# Changes to a nanobody against a Fibrella PepSY domain protein

The starting design was a 126-residue nanobody that could not be placed reliably on its target, a PepSY domain-containing protein from Fibrella. All structures and binding effects were calculated rather than measured.

Target sequence: MPQLTEQEVIKMAAQALQTHKMGFDPLEGFQARYVENKSLRDGQIDSVWIVSYVTPPSSFDQHDHFMYISDSRGEILYIITQSGYVG

Starting nanobody: QVQLQESGGGLVQAGGSLRLSCAASGNTAHLNGMGWYRQAPGKERELVASIASNGFEYYADSVKGRFTISRDNAKNTVYLQMNSLKPEDTAVYYCAATTRKYDGSSPRRRERVDYWGQGTQVTVSS

Predicted starting complex, target first:
């Protein structure tokens, strides 16, 4: 059972992107899914929300980005982008 | 496949209010984001507000606190309540909608907006 709701993690993600002046495609919005016991980038295991969003529109392409949020700690862990990890 | 029908535009004095509606019909099962763009003469079209099927809302800075977007998913209708209107809000307002399958990647060079309405004129007199 997740401790955070989908609505809460989406708000966290949108606020974090705004705070860090990172772009997203607002018409596409955010989608979130809960994954239990996920093996993280550093090898630790946690239950997380994975929030996907799309990069801003461009003349060439757009990419999905994935923000990992710890359900147990209630905090953003990192973002997987087309260039690697942020955070 | 999907038709978007706007209503509610018109002429209003500065400080007044209007409510725009956009009803989607046709094959609407995969709609996700719906929202409003506007274009004033000589300016680029800009996203004013949007709302996703999961309730995420977005507002351009120029309209925050004055405009409110809402969505009735059962009717596939989005509304834009526009309060405290200013002459600079004068524009043609276009309803827009997208479809997006969750798959973890984005197609290259795809058009971001899948459907457009015909536009409705909003004129705010000083």
């Amino acid at each position: 059972m997740p401790q955070l709701t989908e609505q809460e993690v989406i708000k966290m993600a949108a606020q974090a992107l705004q705070t860090h002046k990172m772009g997203f495609d607002p018409l596409e919005g955010f989608q979130a899914r809960y994954v239990e016991n996920k093996s993280l980038r550093d090898g630790q295991i946690d239950s997380v929300w994975i929030v996907s969003y799309v990069t801003p529109p461009s003349s060439f392409d757009q990419h999905d980005h994935f923000m990992y949020i710890s359900d147990s700690r209630g905090e953003i862990l990192y973002i997987i982008t087309q260039s690697g990890y942020v955070g | 496949q999907v038709q978007l029908q706007e209503s509610g535009g018109g002429l209003v004095q500065a400080g007044g209010s209007l409510r725009l509606s956009c009803a989607a019909s046709g094959n609407t099962a995969h709609l996700n984001g719906m929202g409003w763009y506007r274009q004033a003469p000589g300016k680029e079209r800009e996203l004013v507000a949007s709302i996703a099927s999961n309730g995420f809302e977005y507002y351009a800075d120029s309209v925050k606190g004055r405009f409110t977007i809402s969505r009735d998913n059962a009717k596939n209708t989005v509304y834009l309540q526009m309060n405290s209107l200013k002459p600079e809000d004068t524009a043609v307002y276009y309803c827009a909608a997208t479809t997006r399958k969750y798959d973890g990647s984005s197609p290259r060079r795809r058009e971001r907006v899948d459907y457009w309405g015909q536009g409705t004129q909003v004129t705010v007199s000083s």

Numbering runs sequentially along each chain, without an antibody scheme. All changes were in the binder.

## G33Y and R108S

The design carrying G33Y in CDR1 and R108S in CDR3 was predicted to underperform the start. Neither had a dependable pose, so contacts could not explain the difference. The start remained the current lead.

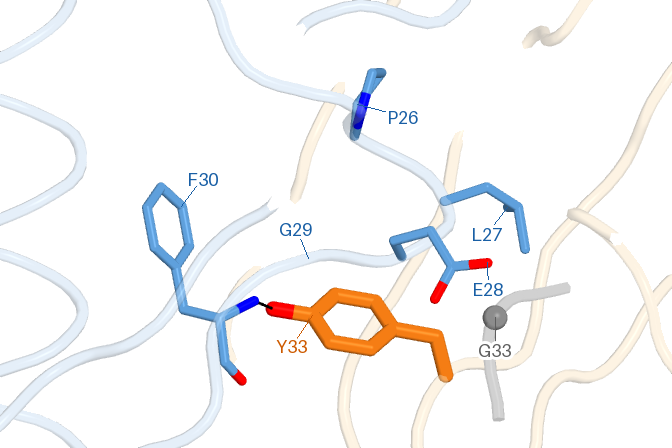
G33Y near target Pro26 to Phe30, with the old side chain gray, the new orange and target residues blue. The close-ups each come from a single predicted structure, whose polar contacts are dashed; the discussion ignores those that don't recur across predictions.

## R110L and D114Y

The predicted outcome for R110L and D114Y, both in CDR3, was a gain. A defined pose emerged: Tyr114 hydrogen-bonded to target Asp25 and lay against Leu27 and Pro57, while Leu110 grazed target Asp64. Removing a negative charge near Asp25 may have helped, but neither change was tested alone. Both were kept.

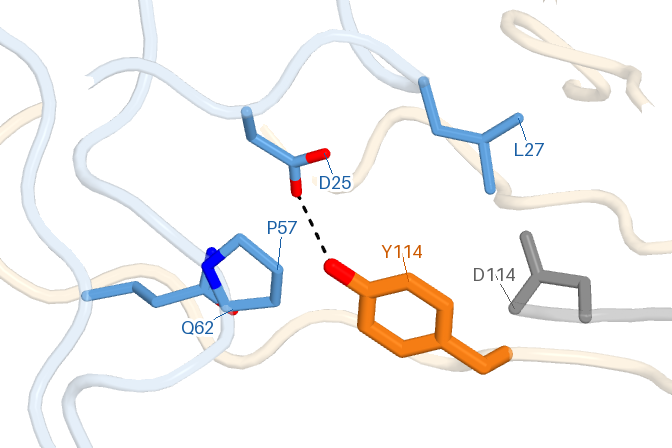
D114Y with target Asp25, Leu27, Pro57 and Gln62.

## N54M and R112W

The predicted effect of N54M (CDR2) with R112W (CDR3) was much weaker binding. Asn54 had hydrogen-bonded to the target's Phe30 backbone, and Arg112 had formed salt bridges with target Glu28 and Asp64. With two hydrophobic replacements for these polar residues, the pose became uncertain. Both were dropped.

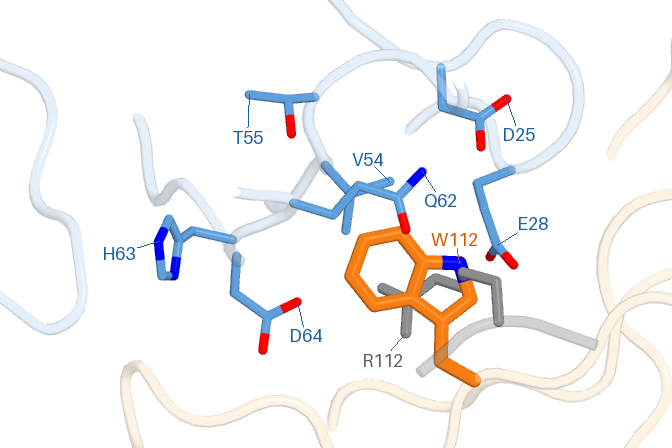
R112W with target Glu28, Val54 and Asp64.

## G33D and G35K

According to the prediction, G33D and G35K in CDR1 made the binder far worse at holding the target. Both glycines had lightly touched target Leu27, and no reliable pose survived their replacement. Charged side chains probably fitted poorly beside that leucine. The glycines stayed.

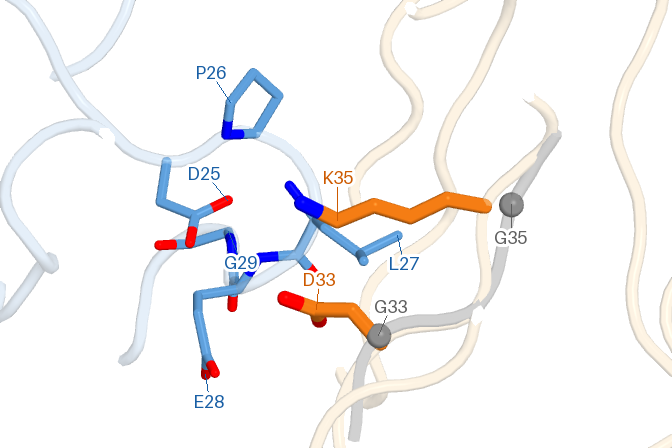
G33D and G35K laid onto the earlier pose, near target Asp25 to Gly29.

## N32F and S105D

The binder with N32F (CDR1) and S105D (CDR3) was expected to outbind the current lead. Asn32 had hydrogen-bonded to target Glu28, whereas Phe32 rested across Glu28, Phe30 and Gln31. Ser105 had lacked a steady partner, but Asp105 formed a salt bridge with target Lys38, hydrogen-bonded to Tyr68 and touched Phe66. Binder Thr98, Arg100 and Tyr102 also gained contacts. The pair was kept, its separate contributions unresolved.

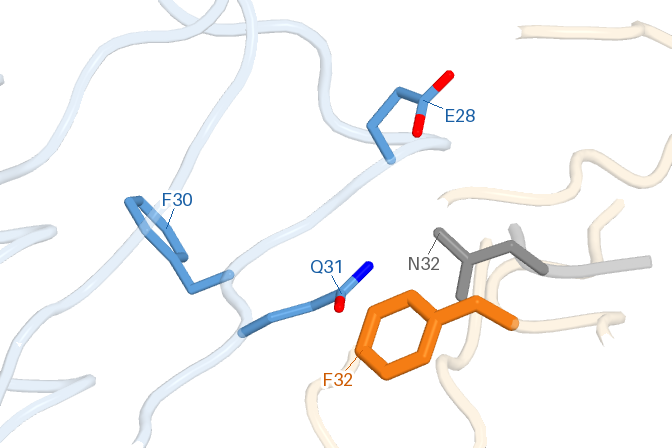
N32F with target Glu28, Phe30 and Gln31.

## A52T

The design carrying A52T in CDR2 outperformed the current lead in modelled binding. Ala52 had made no consistent contact, and Thr52 only brushed target Leu27, Glu28 and Gly29. Binder Asp105 meanwhile lost its bonds to target Lys38 and Tyr68, so the contacts did not readily explain the gain. Thr52 was carried forward.

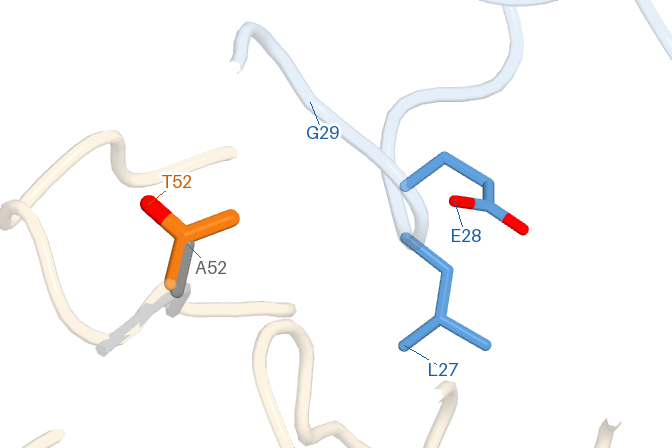
A52T with target Leu27, Glu28 and Gly29.

## R112H

The computed outcome for R112H in CDR3 was a gain. His112 gave up the arginine's salt bridges but stayed against target Glu28 and Val54, hydrogen-bonded to Glu28 and reached Gln62. Binder Asp105 recovered its bonds, and Pro107 met target Ile80. A compact polar ring apparently suited this site, and it was kept.

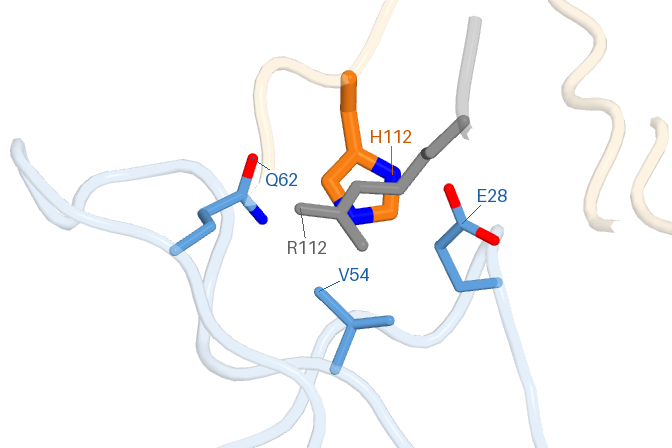
R112H with target Glu28, Val54 and Gln62, the old binder laid onto the new pose.

## N54Y

N54Y in CDR2 was expected to weaken binding greatly. Asn54 had hydrogen-bonded to target Glu6 and Gln7, on a helix, and to the Phe30 backbone. Tyr54 retained only a marginal contact with Glu6. Consistent with the earlier methionine design, the site seemed to need a short polar side chain. Asn54 stayed.

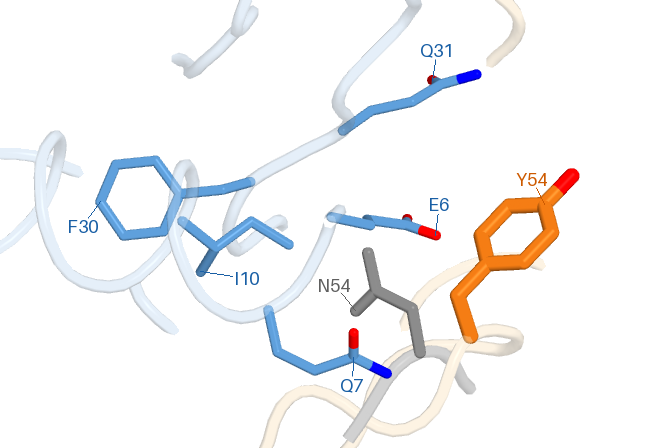
N54Y with target Glu6, Gln7, Ile10 and Phe30.

## L110F

According to the prediction, L110F in CDR3 left the binder about as good at holding the target. Leu110 had nestled against target Val54, His63 and Asp64, with a backbone hydrogen bond to Gln62, while Phe110 merely skimmed Asp64. Why the lost contacts cost so little was unclear. Leu110 was retained.

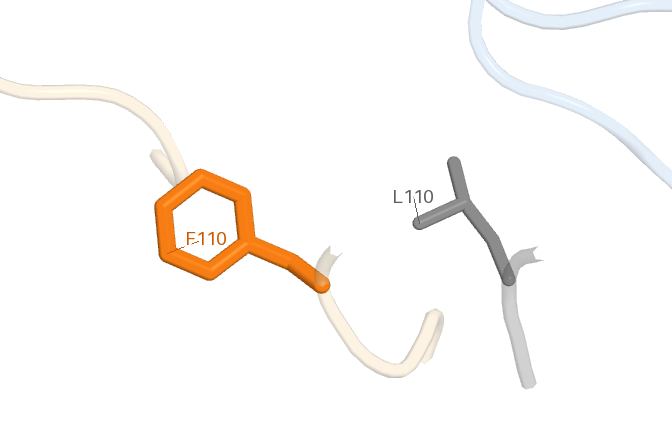
L110F, the old binder laid onto the new pose, with no target residue close enough to draw.

## T98F and P107S

The binder with T98F and P107S in CDR3 was predicted to fall far below the current lead. Phe98 touched target Leu27 and Glu28, as threonine had. Pro107 had sat against target Phe66, Ile80, Thr81 and Gln82, but serine only grazed Phe66. Contacts also rearranged around target Pro26 and Leu27. Losing proline's nonpolar ring was a plausible cause, though it was not isolated. Both changes were discarded.

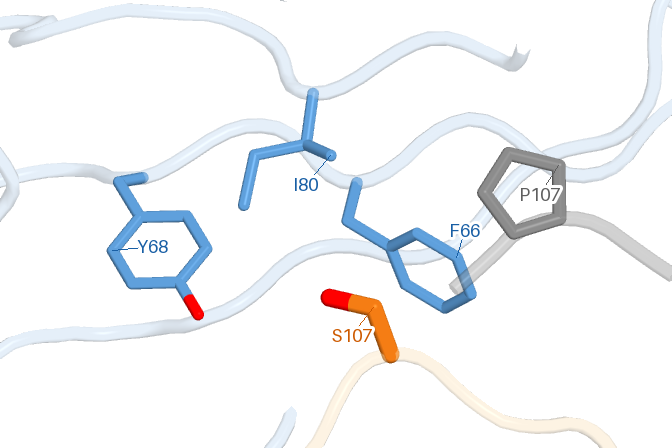
P107S with target Phe66, Tyr68 and Ile80, the old binder laid onto the new pose.

## Y114I

The design carrying Y114I in CDR3 roughly matched the current lead in predicted binding. Ile114 lost the tyrosine's hydrogen bond to target Asp25 and its contact with Leu27, and found no stable partner. Those interactions therefore seemed dispensable by this stage. Tyr114 remained.

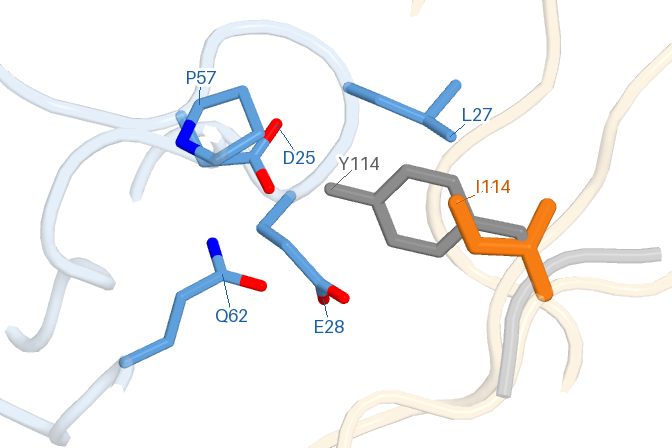
Y114I with target Asp25, Leu27 and Pro57.

## G33E

The modelled outcome for G33E in CDR1 was a large loss. Gly33 had just touched target Leu27, and glutamate left the pose undefined. Designs with tyrosine or aspartate here had also lost ground, albeit with second changes, suggesting little room for a side chain. Gly33 was retained.

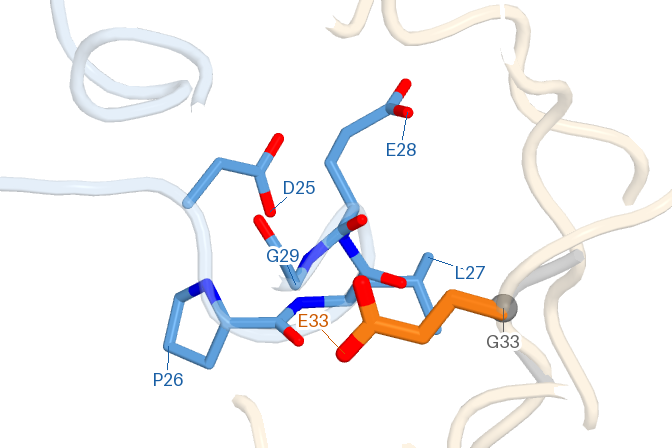
G33E laid onto the earlier pose, near target Asp25 to Gly29.

## F32Y

The computed effect of F32Y in CDR1 was much weaker binding. Tyr32 still lay against target Glu28 and Gln31, but exchanged ring contact with Phe30 for a hydrogen bond to its backbone. The new bond may not have repaid the cost of burying a hydroxyl. Phe32 stayed.

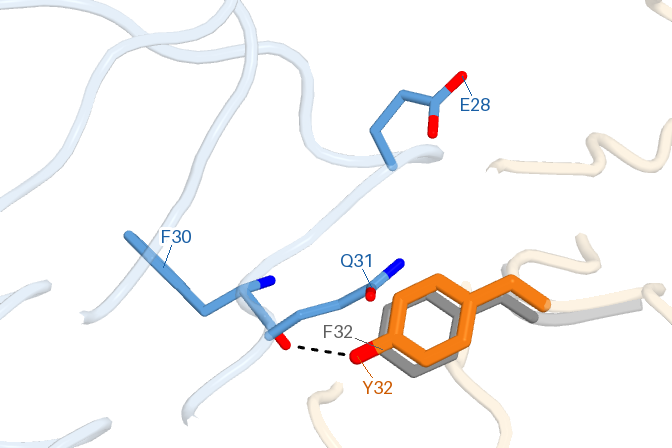
F32Y with target Glu28, Phe30 and Gln31.

## Y102E

According to the prediction, Y102E in CDR3 made the binder better at holding the target. Tyr102 had leaned on target Arg33, Ser52 and Phe66, whereas Glu102 had no lasting contact. However, binder Lys101 gained a salt bridge with target Glu28, Asp103 met Arg33, and Arg108 gained a backbone hydrogen bond with Asp64. Removing the ring perhaps let the loop settle more favorably. This design became the current lead.

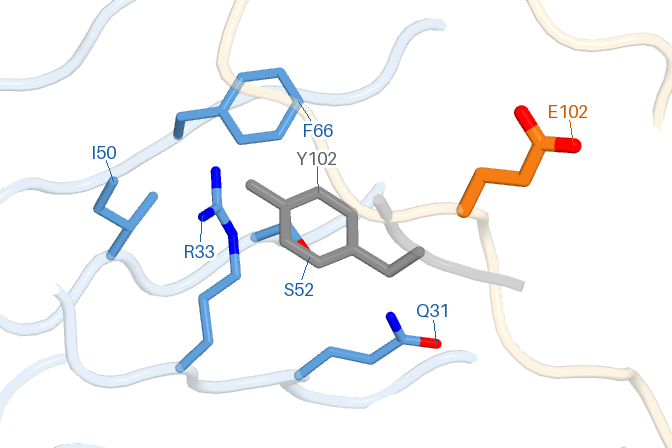
Y102E with target Arg33, Ser52 and Phe66.

## R100N

The binder with R100N in CDR3 was expected to underperform the current lead by a wide margin. Arg100 had rested only against target Gln31, yet the asparagine design had no dependable pose. That contact hardly explained so large a loss, and arginine may also have supported the loop's shape. It was retained.

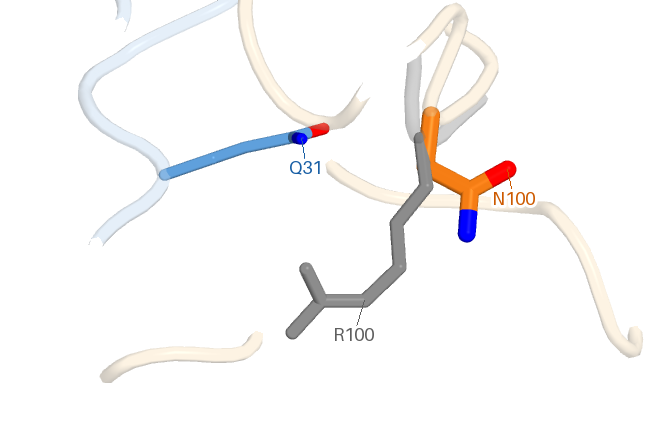
R100N laid onto the earlier pose, beside target Gln31.

## R100G and D105T

The design carrying R100G and D105T in CDR3 fell far short of the current lead in computed binding. The changes removed the side chains that had engaged target Gln31, Lys38 and Tyr68, and the pose became uncertain. Given the R100N result, losing arginine alone might have sufficed. Neither change was adopted.

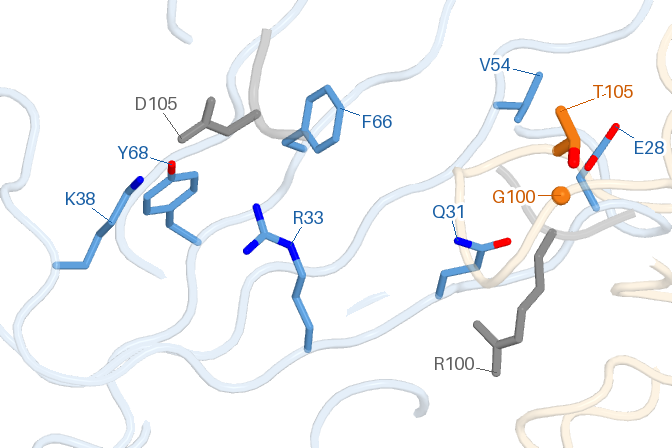
R100G and D105T laid onto the earlier pose, with target Gln31, Lys38 and Tyr68.

## D105L

The predicted outcome for D105L in CDR3 was a large loss. Leucine could not reproduce aspartate's bonds to target Lys38 and Tyr68, and only brushed His63. The pose shifted, and binder Phe32, Lys101 and Asp103 lost contacts too. The carboxylate probably helped hold the loop in place, and Asp105 was kept.

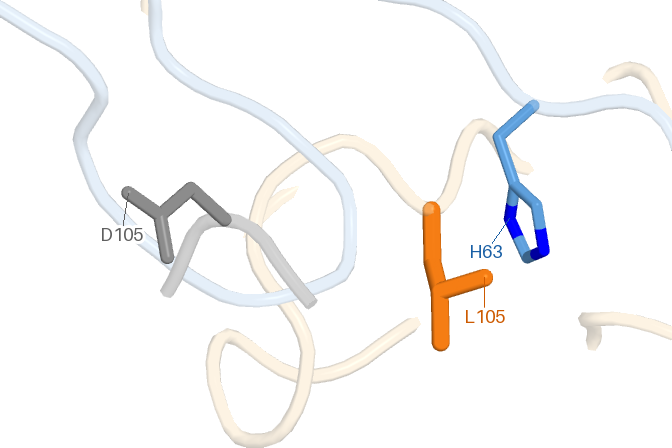
D105L with target His63, the old binder laid onto the new pose.

## The final design

The best design combined N32F, A52T, Y102E, S105D, R110L, R112H and D114Y. It had a confidently modelled interface and was predicted to bind far better than the start.

Final nanobody: QVQLQESGGGLVQAGGSLRLSCAASGNTAHLFGMGWYRQAPGKERELVASITSNGFEYYADSVKGRFTISRDNAKNTVYLQMNSLKPEDTAVYYCAATTRKEDGDSPRRLEHVYYWGQGTQVTVSS

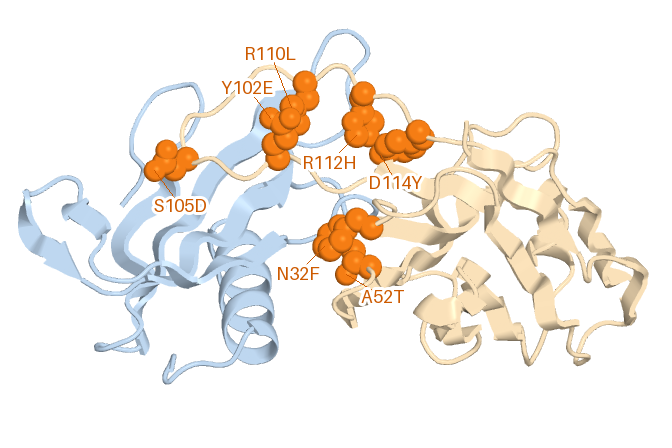
The final complex, with the target pale blue, the binder pale orange and the changed side chains as orange spheres.

## What the predictions favored

The favored binder gripped the target's Phe24 to Phe30 loop and extended CDR3 over the neighboring strands. Single changes most clearly supported four binder residues: a hydroxyl-free aromatic at 32 against target Phe30, a short amide at 54 near Glu6 and Gln7, arginine at 100 beside Gln31, and an acid at 105 facing Lys38 and Tyr68. Glycine at 33, threonine at 52, glutamate at 102 and histidine at 112 were also preferred. Pro107, against target Phe66 and Ile80, had less direct support.

Binder positions 110 and 114 each tolerated another hydrophobic residue, with no predicted benefit. The predictions disfavored charged side chains crowding target Leu27, hydrophobic or bulky replacements for binder Asn54 and Asp105, a hydroxyl on Phe32, and shorter, neutral residues in place of Arg100.